Interviewer: The binder, a 92-residue helical minibinder, covers a patch of helices and loops on a cyanobacterial PilT domain protein.

The target sequence is MALSLPQFVLDTNVALYHLGNRLFQPLPSGVYFVSIITEMELLSYPRLSDAEAHQIHNFLSYLTVININDTIKSLAIQWRRQYKLKLPDAIIVATTLSLQATLLTNDQQLTKIENLTTQSLAIFS

The starting design is QSEEEKALLKELRRLLRAAEKVYDEVKEAKDELFDSDGDDDAELEAELDKKYDELEKAIDKVEDAADKLSDEAVGNSRFFFIQARIEIRRRQ

Co-folded model of the target and the binder:
Amino acid sequence: MALSLPQFVLDTNVALYHLGNRLFQPLPSGVYFVSIITEMELLSYPRLSDAEAHQIHNFLSYLTVININDTIKSLAIQWRRQYKLKLPDAIIVATTLSLQATLLTNDQQLTKIENLTTQSLAIFS
Amino acid sequence: QSEEEKALLKELRRLLRAAEKVYDEVKEAKDELFDSDGDDDAELEAELDKKYDELEKAIDKVEDAADKLSDEAVGNSRFFFIQARIEIRRRQ
């Protein structure tokens, strides 16, 4: 019997909690994606050391980075207007919707979005 | 590990705890504005702006303290710096 694995999109904060060893539980088993926006946010920190850049590149090598195509662009515009989302969140939400994936997020604002499946993760205090 | 390095690490940890507290307050203020009916949005927006200013000041101090230490000594704490700066950038 062929079973499909769950598909997850990480928001930028969950990716950072993982990289910083702040998650109380490991990431659930599945196939992982991030938006190109998340890649850009992770790698654009001006004081990024070579060690952190290497860690980020290594982490990204185990998942798929999703570009902004026309479908994602249209969804981001629509959801940004409807829920008054900041642009990075709108793109991450739109990416998740386009993949019919589950968004891993602790952002309470995103958990209330219609048709968006979310799952929260416990964080060390 | 010199006594000077131990003192710098202690200061970094103190500043990190302070910055993490402000970061949580920013997230709480964002949730409060999001849940608002609109009647007090201007007051809530002003409070959020004030919290962002506090976060930026707190993270400036963390980054300055970390610059005095090796990358190994700072370790994975630098991912919080990135997280806080992303939050500040998304303010706009």

What is that surface like?

Designer: The binder's third helix lies across the target's Leu16, Tyr17, Leu19 and Gly20, reaching Glu41 and Glu52. Its second helix meets a target loop carrying Tyr45 and Arg47, and its first touches the target's Gln109 and Lys112. All structures and binding changes here are computed, not measured. Each design is compared with the reference, the best so far.

Interviewer: Could the binder replacements Glu20Asp and Glu63Tyr weaken the interaction?

Designer: Yes, the predicted loss is large. Glu63 hydrogen-bonds to the target's Tyr45 and forms a salt bridge with its Arg47, whereas tyrosine only rests against Arg47. Position 20 has little contact either way, so the missing acid is the likelier cause.

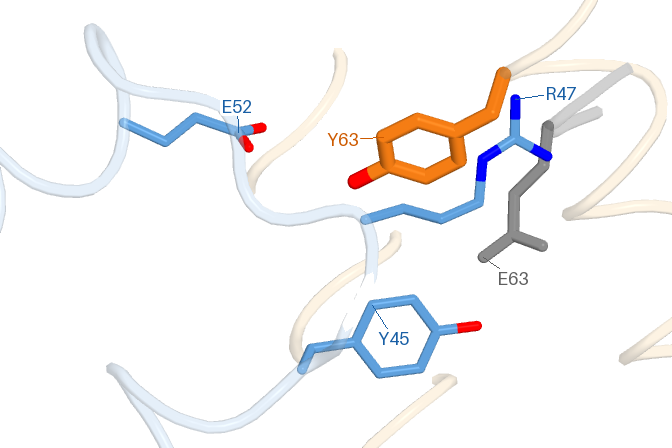
Glu63Tyr near the target's Tyr45 and Arg47, with the old side chain gray, the new orange and target residues blue. Throughout, dashed lines are the polar contacts of just the one model drawn; only those that persist from model to model count as bonds in the text.

Interviewer: Do Tyr23Thr and Asp71Gln make a better binder?

Designer: No, a worse one in the model. Gln71 gains a hydrogen bond to the target's Ser49, but the smaller Thr23 gives up light contact with its Asn13 and Tyr17. These modest changes don't clearly explain the loss.

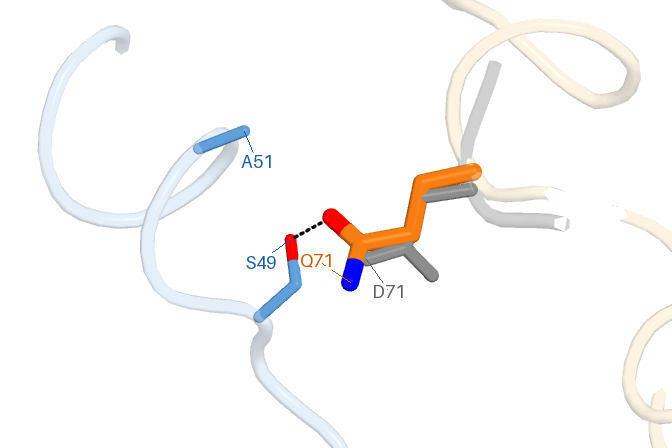
Asp71Gln beside the target's Ser49 and Ala51.

Interviewer: Is the design with Glu63Ser and Ile86Leu stronger or weaker than the reference?

Designer: Weaker, as predicted. Short, neutral Ser63 hardly reaches the target's Arg47, and the binder's Asp64 and Asp67 lose their salt bridges to it too. Leu86 also sits more loosely against the target's Glu41.

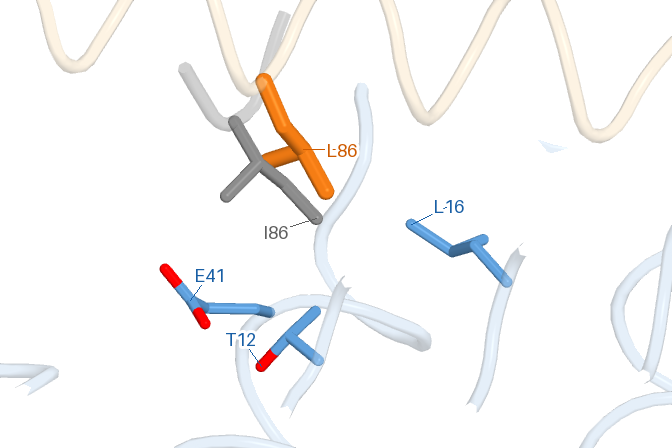
Ile86Leu near the target's Thr12, Leu16 and Glu41.

Interviewer: Tell me whether Phe81Gly with Ile82Met gains or loses affinity.

Designer: It loses predicted affinity. Met82 keeps the target's Leu16 and Tyr45 and adds Leu42 and Leu48, but Gly81 gives up a glancing contact with Tyr45. Glycine may also destabilize the helix.

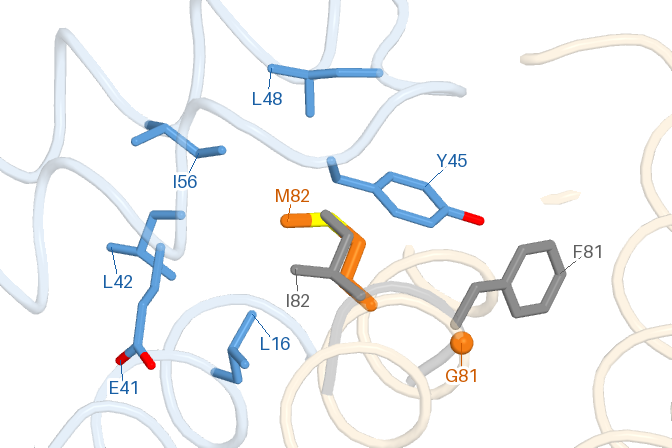
Ile82Met and Phe81Gly by the target's Leu16, Leu42, Tyr45 and Leu48.

Interviewer: Should Asp31Thr, Phe34Asn, Ile82Met and Arg90His be considered a gain-of-binding combination?

Designer: No, modelled binding falls. Met82 again reaches further, but Asn34 loses the ring's packing against the target's Gln109 and Lys112. His90 hydrogen-bonds to the target's Glu41, without arginine's salt bridges to Glu41 and Asp89. Either change could contribute.

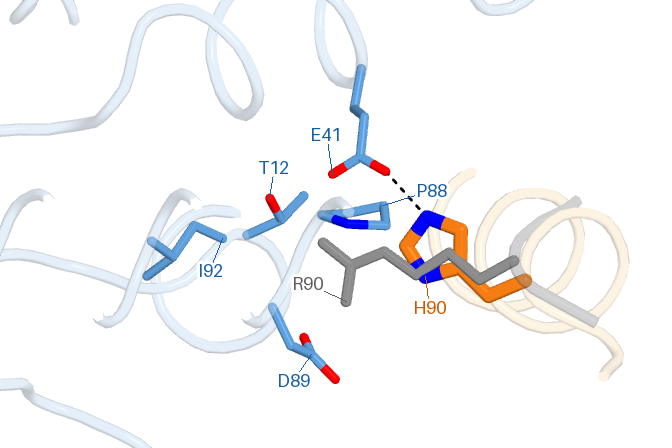
Arg90His near the target's Glu41, Pro88 and Asp89.

Interviewer: True or false: Lys27Glu, Arg78Glu, Phe79Arg and Arg90Lys would cost some binding.

Designer: True, a great deal by prediction, and no reliable pose emerges. Glu78 would face the target's Glu52, a like charge, while Arg79 would bring charge where phenylalanine covers the target's greasy Leu16, Leu19 and Ile56.

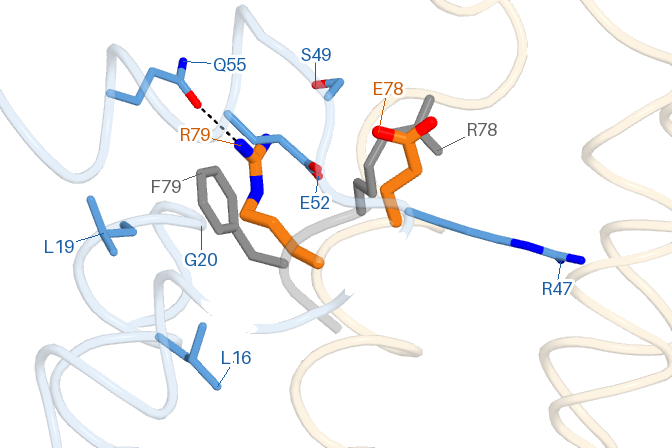
Phe79Arg and Arg78Glu with the target's Leu16, Leu19 and Glu52.

Interviewer: Could Asn76Tyr and Arg78Tyr weaken the interaction?

Designer: Yes, they likely do. Tyr76 settles against the target's Gly20 and Asn21, and Tyr78 hydrogen-bonds to the backbone of its Arg47 and Leu48. The salt bridge to the target's Glu52 goes, and the binder's Asp71 ends up near that acid, which may offset the new contacts.

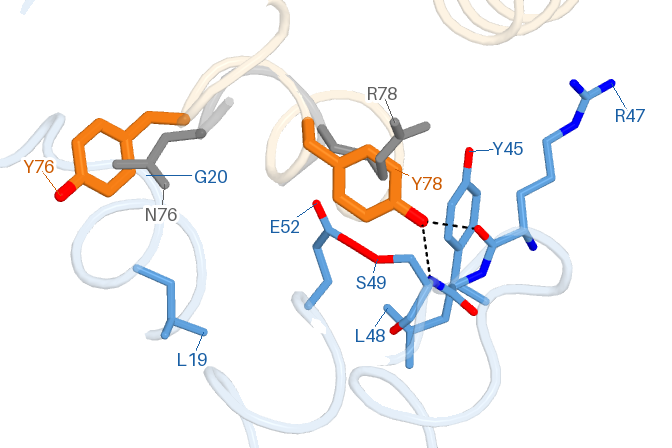
Arg78Tyr and Asn76Tyr by the target's Gly20, Arg47, Leu48 and Glu52.

Interviewer: Do Phe34Tyr and Arg78Ala improve the binder?

Designer: No, it's predicted to be about the same. Tyr34 preserves ring packing on the target's Gln109 and Lys112. Ala78 loses the target's Tyr45 and the salt bridge to its Glu52, suggesting that neither contact of Arg78 is essential.

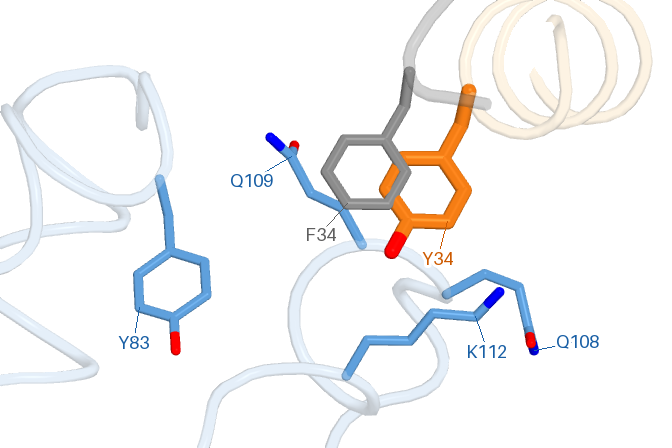
Phe34Tyr beside the target's Gln109 and Lys112.

Interviewer: Is the design with Glu63Asn, Phe79Tyr, Phe81Lys and Ile86Leu stronger or weaker?

Designer: Much weaker in the model. Tyr79 gains a hydrogen bond to the target's Gln55 but leaves its Leu16. Asn63 only grazes the target's Arg47, and the binder's Asp64 loses its salt bridge there. I suspect the lost acid, though it isn't isolated.

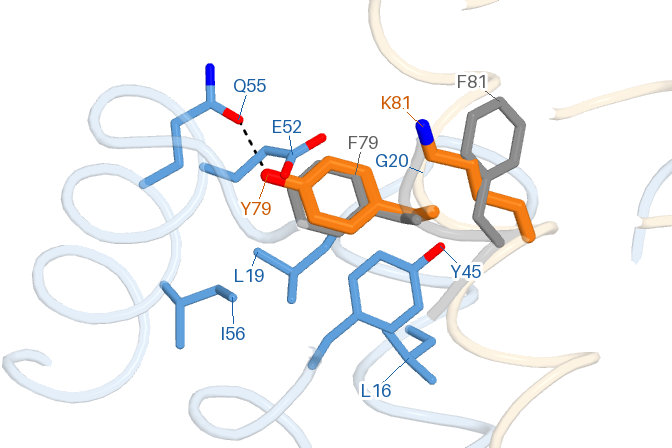
Phe79Tyr and Phe81Lys near the target's Leu16, Tyr45 and Gln55.

Interviewer: Tell me whether Asp31His, Phe34Ser, Glu63Gln and Asp67Ile gain or lose affinity.

Designer: Predicted affinity drops sharply, and the placement is uncertain. Glu63 and Asp67 both pair with the target's Arg47 in the reference, and neither replacement is charged. Ser34 also removes the ring that lies on the target's Gln109 and Lys112.

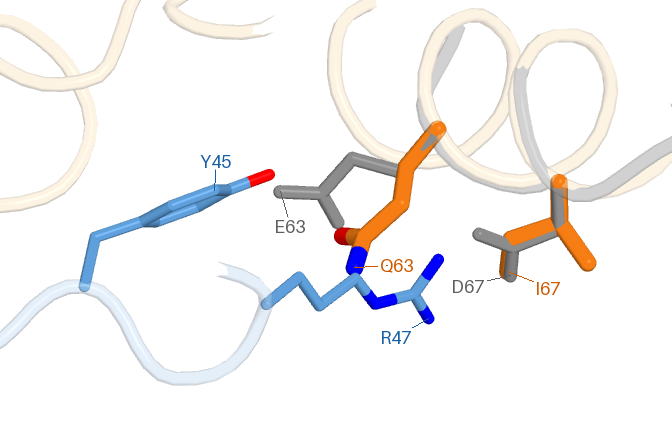
Glu63Gln and Asp67Ile, laid onto the reference pose, by the target's Tyr45 and Arg47.

Interviewer: Should Asn76Arg with Phe79Tyr count as a gain of binding?

Designer: Yes, it gains predicted binding and becomes the reference. Asn76 only skims the surface, whereas the longer arginine hydrogen-bonds to the backbone of the target's Leu19 and lies against Gly20. Tyr79 keeps the hydrophobic contacts, this time including Leu16, while its hydroxyl bonds to the target's Gln55. Either or both may help.

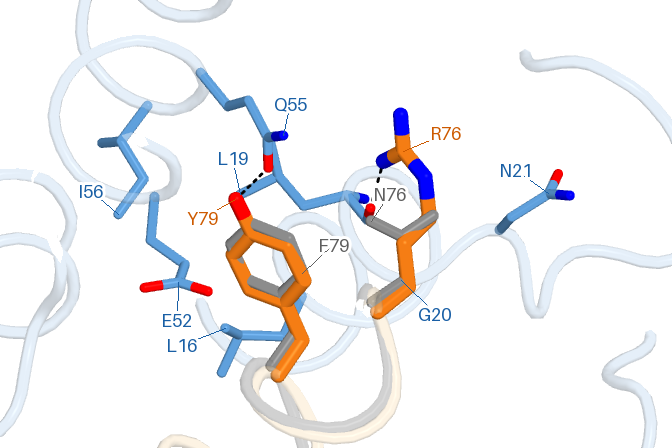
Phe79Tyr and Asn76Arg with the target's Leu19, Gly20 and Gln55.

Interviewer: True or false: Phe34Tyr, Glu63Ile, Arg78Lys and Arg91Leu would cost some binding.

Designer: True, the computed loss is large, with no trustworthy pose. Isoleucine can't supply Glu63's hydrogen bond to the target's Tyr45 or its salt bridge to Arg47. Since an earlier design tolerates changes at 34 and 78, position 63 is the main suspect.

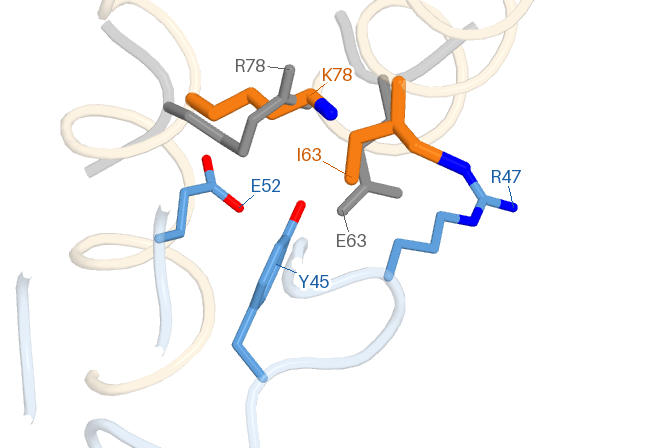
Glu63Ile and Arg78Lys near the target's Tyr45, Arg47 and Glu52.

Interviewer: Could Lys30Tyr and Arg76Gly weaken the interaction?

Designer: Yes, that's the prediction. Tyr30 adds packing on the target's Lys86 and Gln109, but Gly76 loses the hydrogen bond to its Leu19 backbone. That fits a useful role for Arg76, although glycine might also loosen the helix.

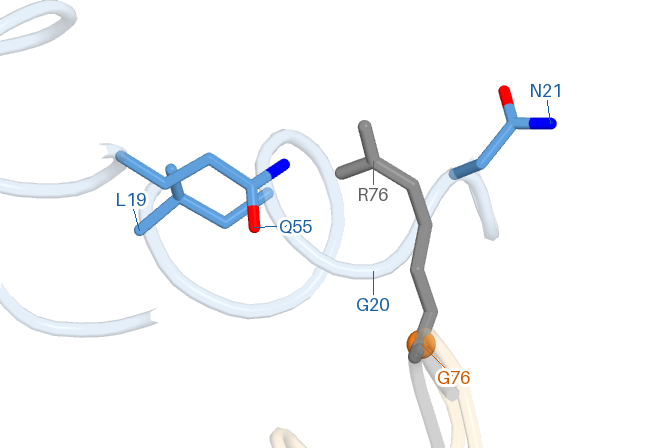
Arg76Gly beside the target's Leu19 and Gly20.

Interviewer: Do Asp31Asn, Phe81Met, Gln83Met and Arg90Tyr make a better binder?

Designer: Yes, in the model, and this becomes the reference. Asn31 removes a negative charge near the target's Asp107 and packs against its Gln108. Met83 trades a hydrogen bond for a greasier contact with the target's Leu16 and Tyr17. Tyr90 gives up salt bridges, but hydrogen-bonds to the target's Glu41 and rests on Glu41 and Pro88. Met81 stays peripheral. The credit can't be divided.

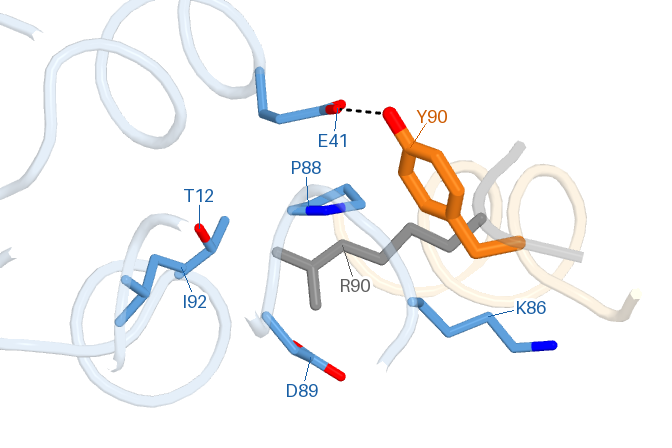
Arg90Tyr by the target's Glu41, Pro88 and Asp89.

Interviewer: Is the design with Asp35Ala and Glu63Gln stronger or weaker than this reference?

Designer: Far weaker, by prediction. Gln63 retains the hydrogen bond to the target's Tyr45, but both it and the binder's Asp64 now lack a salt bridge to Arg47. Ala35 loses the bridge to the target's Lys112. Glutamine nearly matches glutamate in shape, so charge seems to matter.

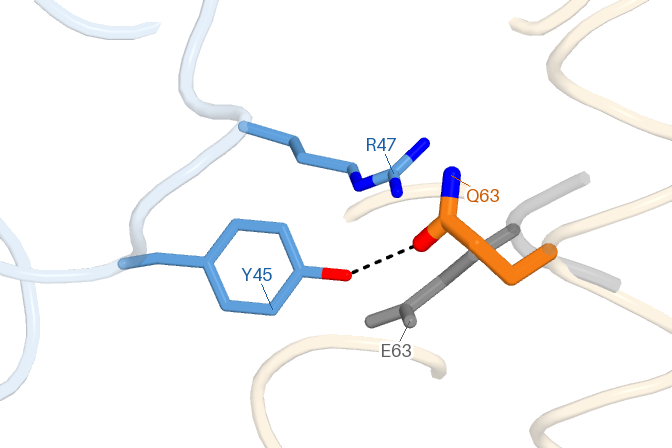
Glu63Gln beside the target's Tyr45 and Arg47.

Interviewer: Tell me whether Asn31Ser, Asp35Asn, Asp67Ala and Arg85Glu gain or lose affinity.

Designer: They lose much of the predicted affinity, and the binder docks differently. The acids at 35 and 67 that pair with the target's Lys112 and Arg47 are gone. Position 85 leaves the target's Tyr45 for its Tyr17 and Arg22, which apparently doesn't compensate.

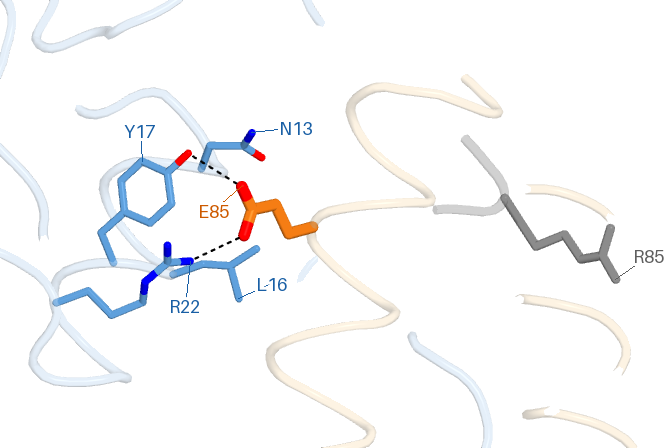
Arg85Glu near the target's Tyr17 and Arg22, with the old binder laid onto the new pose.

Interviewer: Should Glu63Arg with Ile82Glu be considered a gain-of-binding design?

Designer: No, computed binding falls steeply and the pose shifts. Arg63 puts positive charge beside the target's Arg47. Glu82 abandons the target's Leu16 and Tyr45, probably because that hydrophobic site suits an acid poorly.

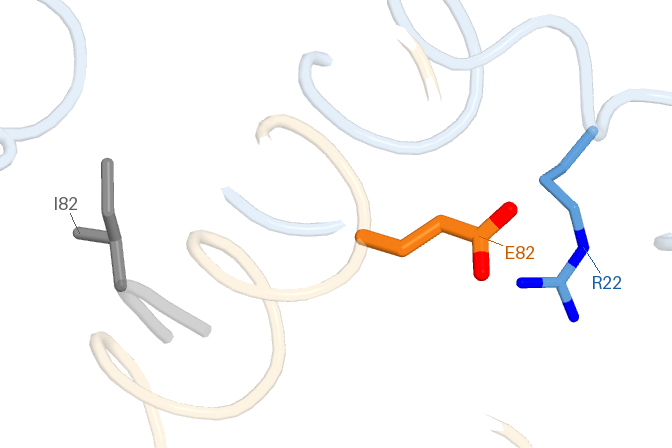
Ile82Glu near the target's Arg22, with the old binder laid onto the new pose.

Interviewer: True or false: Glu45Ala, Asp60Thr, Met83Leu and Tyr90Arg would cost some binding.

Designer: False; predicted binding is about unchanged, and the reference stays. Binder positions 45 and 60 make no lasting contact. Leu83 covers the target's Asn13, Leu16 and Tyr17 as methionine does. Arg90 swaps the target's Glu41 and Pro88 for hydrogen bonds to its Asn13 and Lys86, so tyrosine seems optional there.

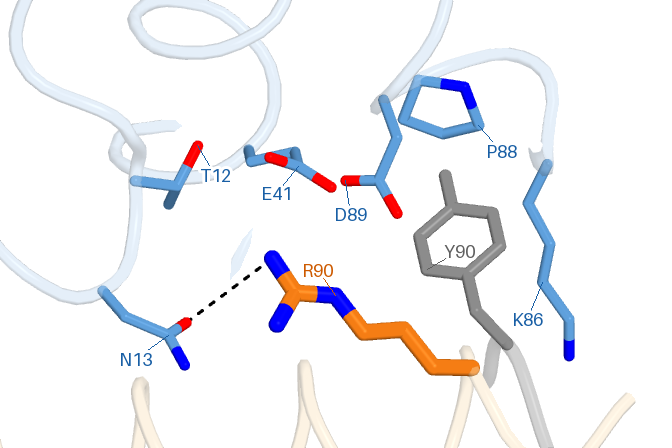
Tyr90Arg with the target's Asn13, Glu41, Lys86 and Pro88.

Interviewer: Could Tyr23Asn, Arg76Leu, Arg78Val and Tyr79Leu weaken the interaction?

Designer: Yes, greatly, according to the model. Asn23 loses a hydrogen bond to the target's Asn13, Leu76 the one to its Leu19 backbone, and Val78 the salt bridge to its Glu52. Leu79 still touches the target's Leu16 and Leu19 but no longer Gly20, Gln55 or Ile56. The losses probably add up.

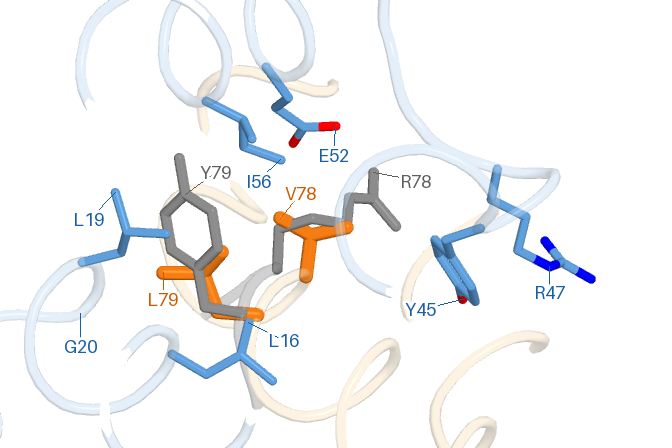
Tyr79Leu and Arg78Val by the target's Leu16, Leu19, Glu52 and Ile56.

Interviewer: Which design comes out best overall?

Designer: The one carrying Asp31Asn, Asn76Arg, Phe79Tyr, Phe81Met, Gln83Met and Arg90Tyr. It is predicted to bind far better than the start, with a confidently modelled interface.

Its sequence is QSEEEKALLKELRRLLRAAEKVYDEVKEAKNELFDSDGDDDAELEAELDKKYDELEKAIDKVEDAADKLSDEAVGRSRYFMIMARIEIRYRQ

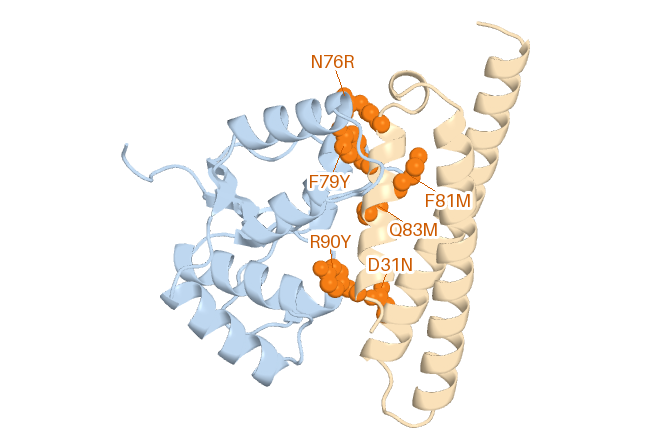
The whole final complex, with the target pale blue, the binder pale orange and side chains that differ from the start as orange spheres.

Interviewer: What does this target want from a binder?

Designer: The predictions favor acids facing its basic residues: Glu63, Asp64 and Asp67 around the target's Arg47, and Asp35 at its Lys112. Every design that replaces Glu63 fares worse, though it never changes alone.

Along the third helix, they favor an aromatic ring at 79, isoleucine at 82 and methionine or leucine at 83, covering the patch around the target's Leu16. Tyr79 and Arg76 add hydrogen bonds at its edge. On the first helix, they favor Tyr23, a ring at 34 and perhaps a neutral residue at 31. Position 78 can tolerate alanine, and 90 takes tyrosine or arginine.

They argue against removing those acids, putting charge into the hydrophobic patch or placing glycine in the third helix. Extra contacts alone don't ensure better predicted binding.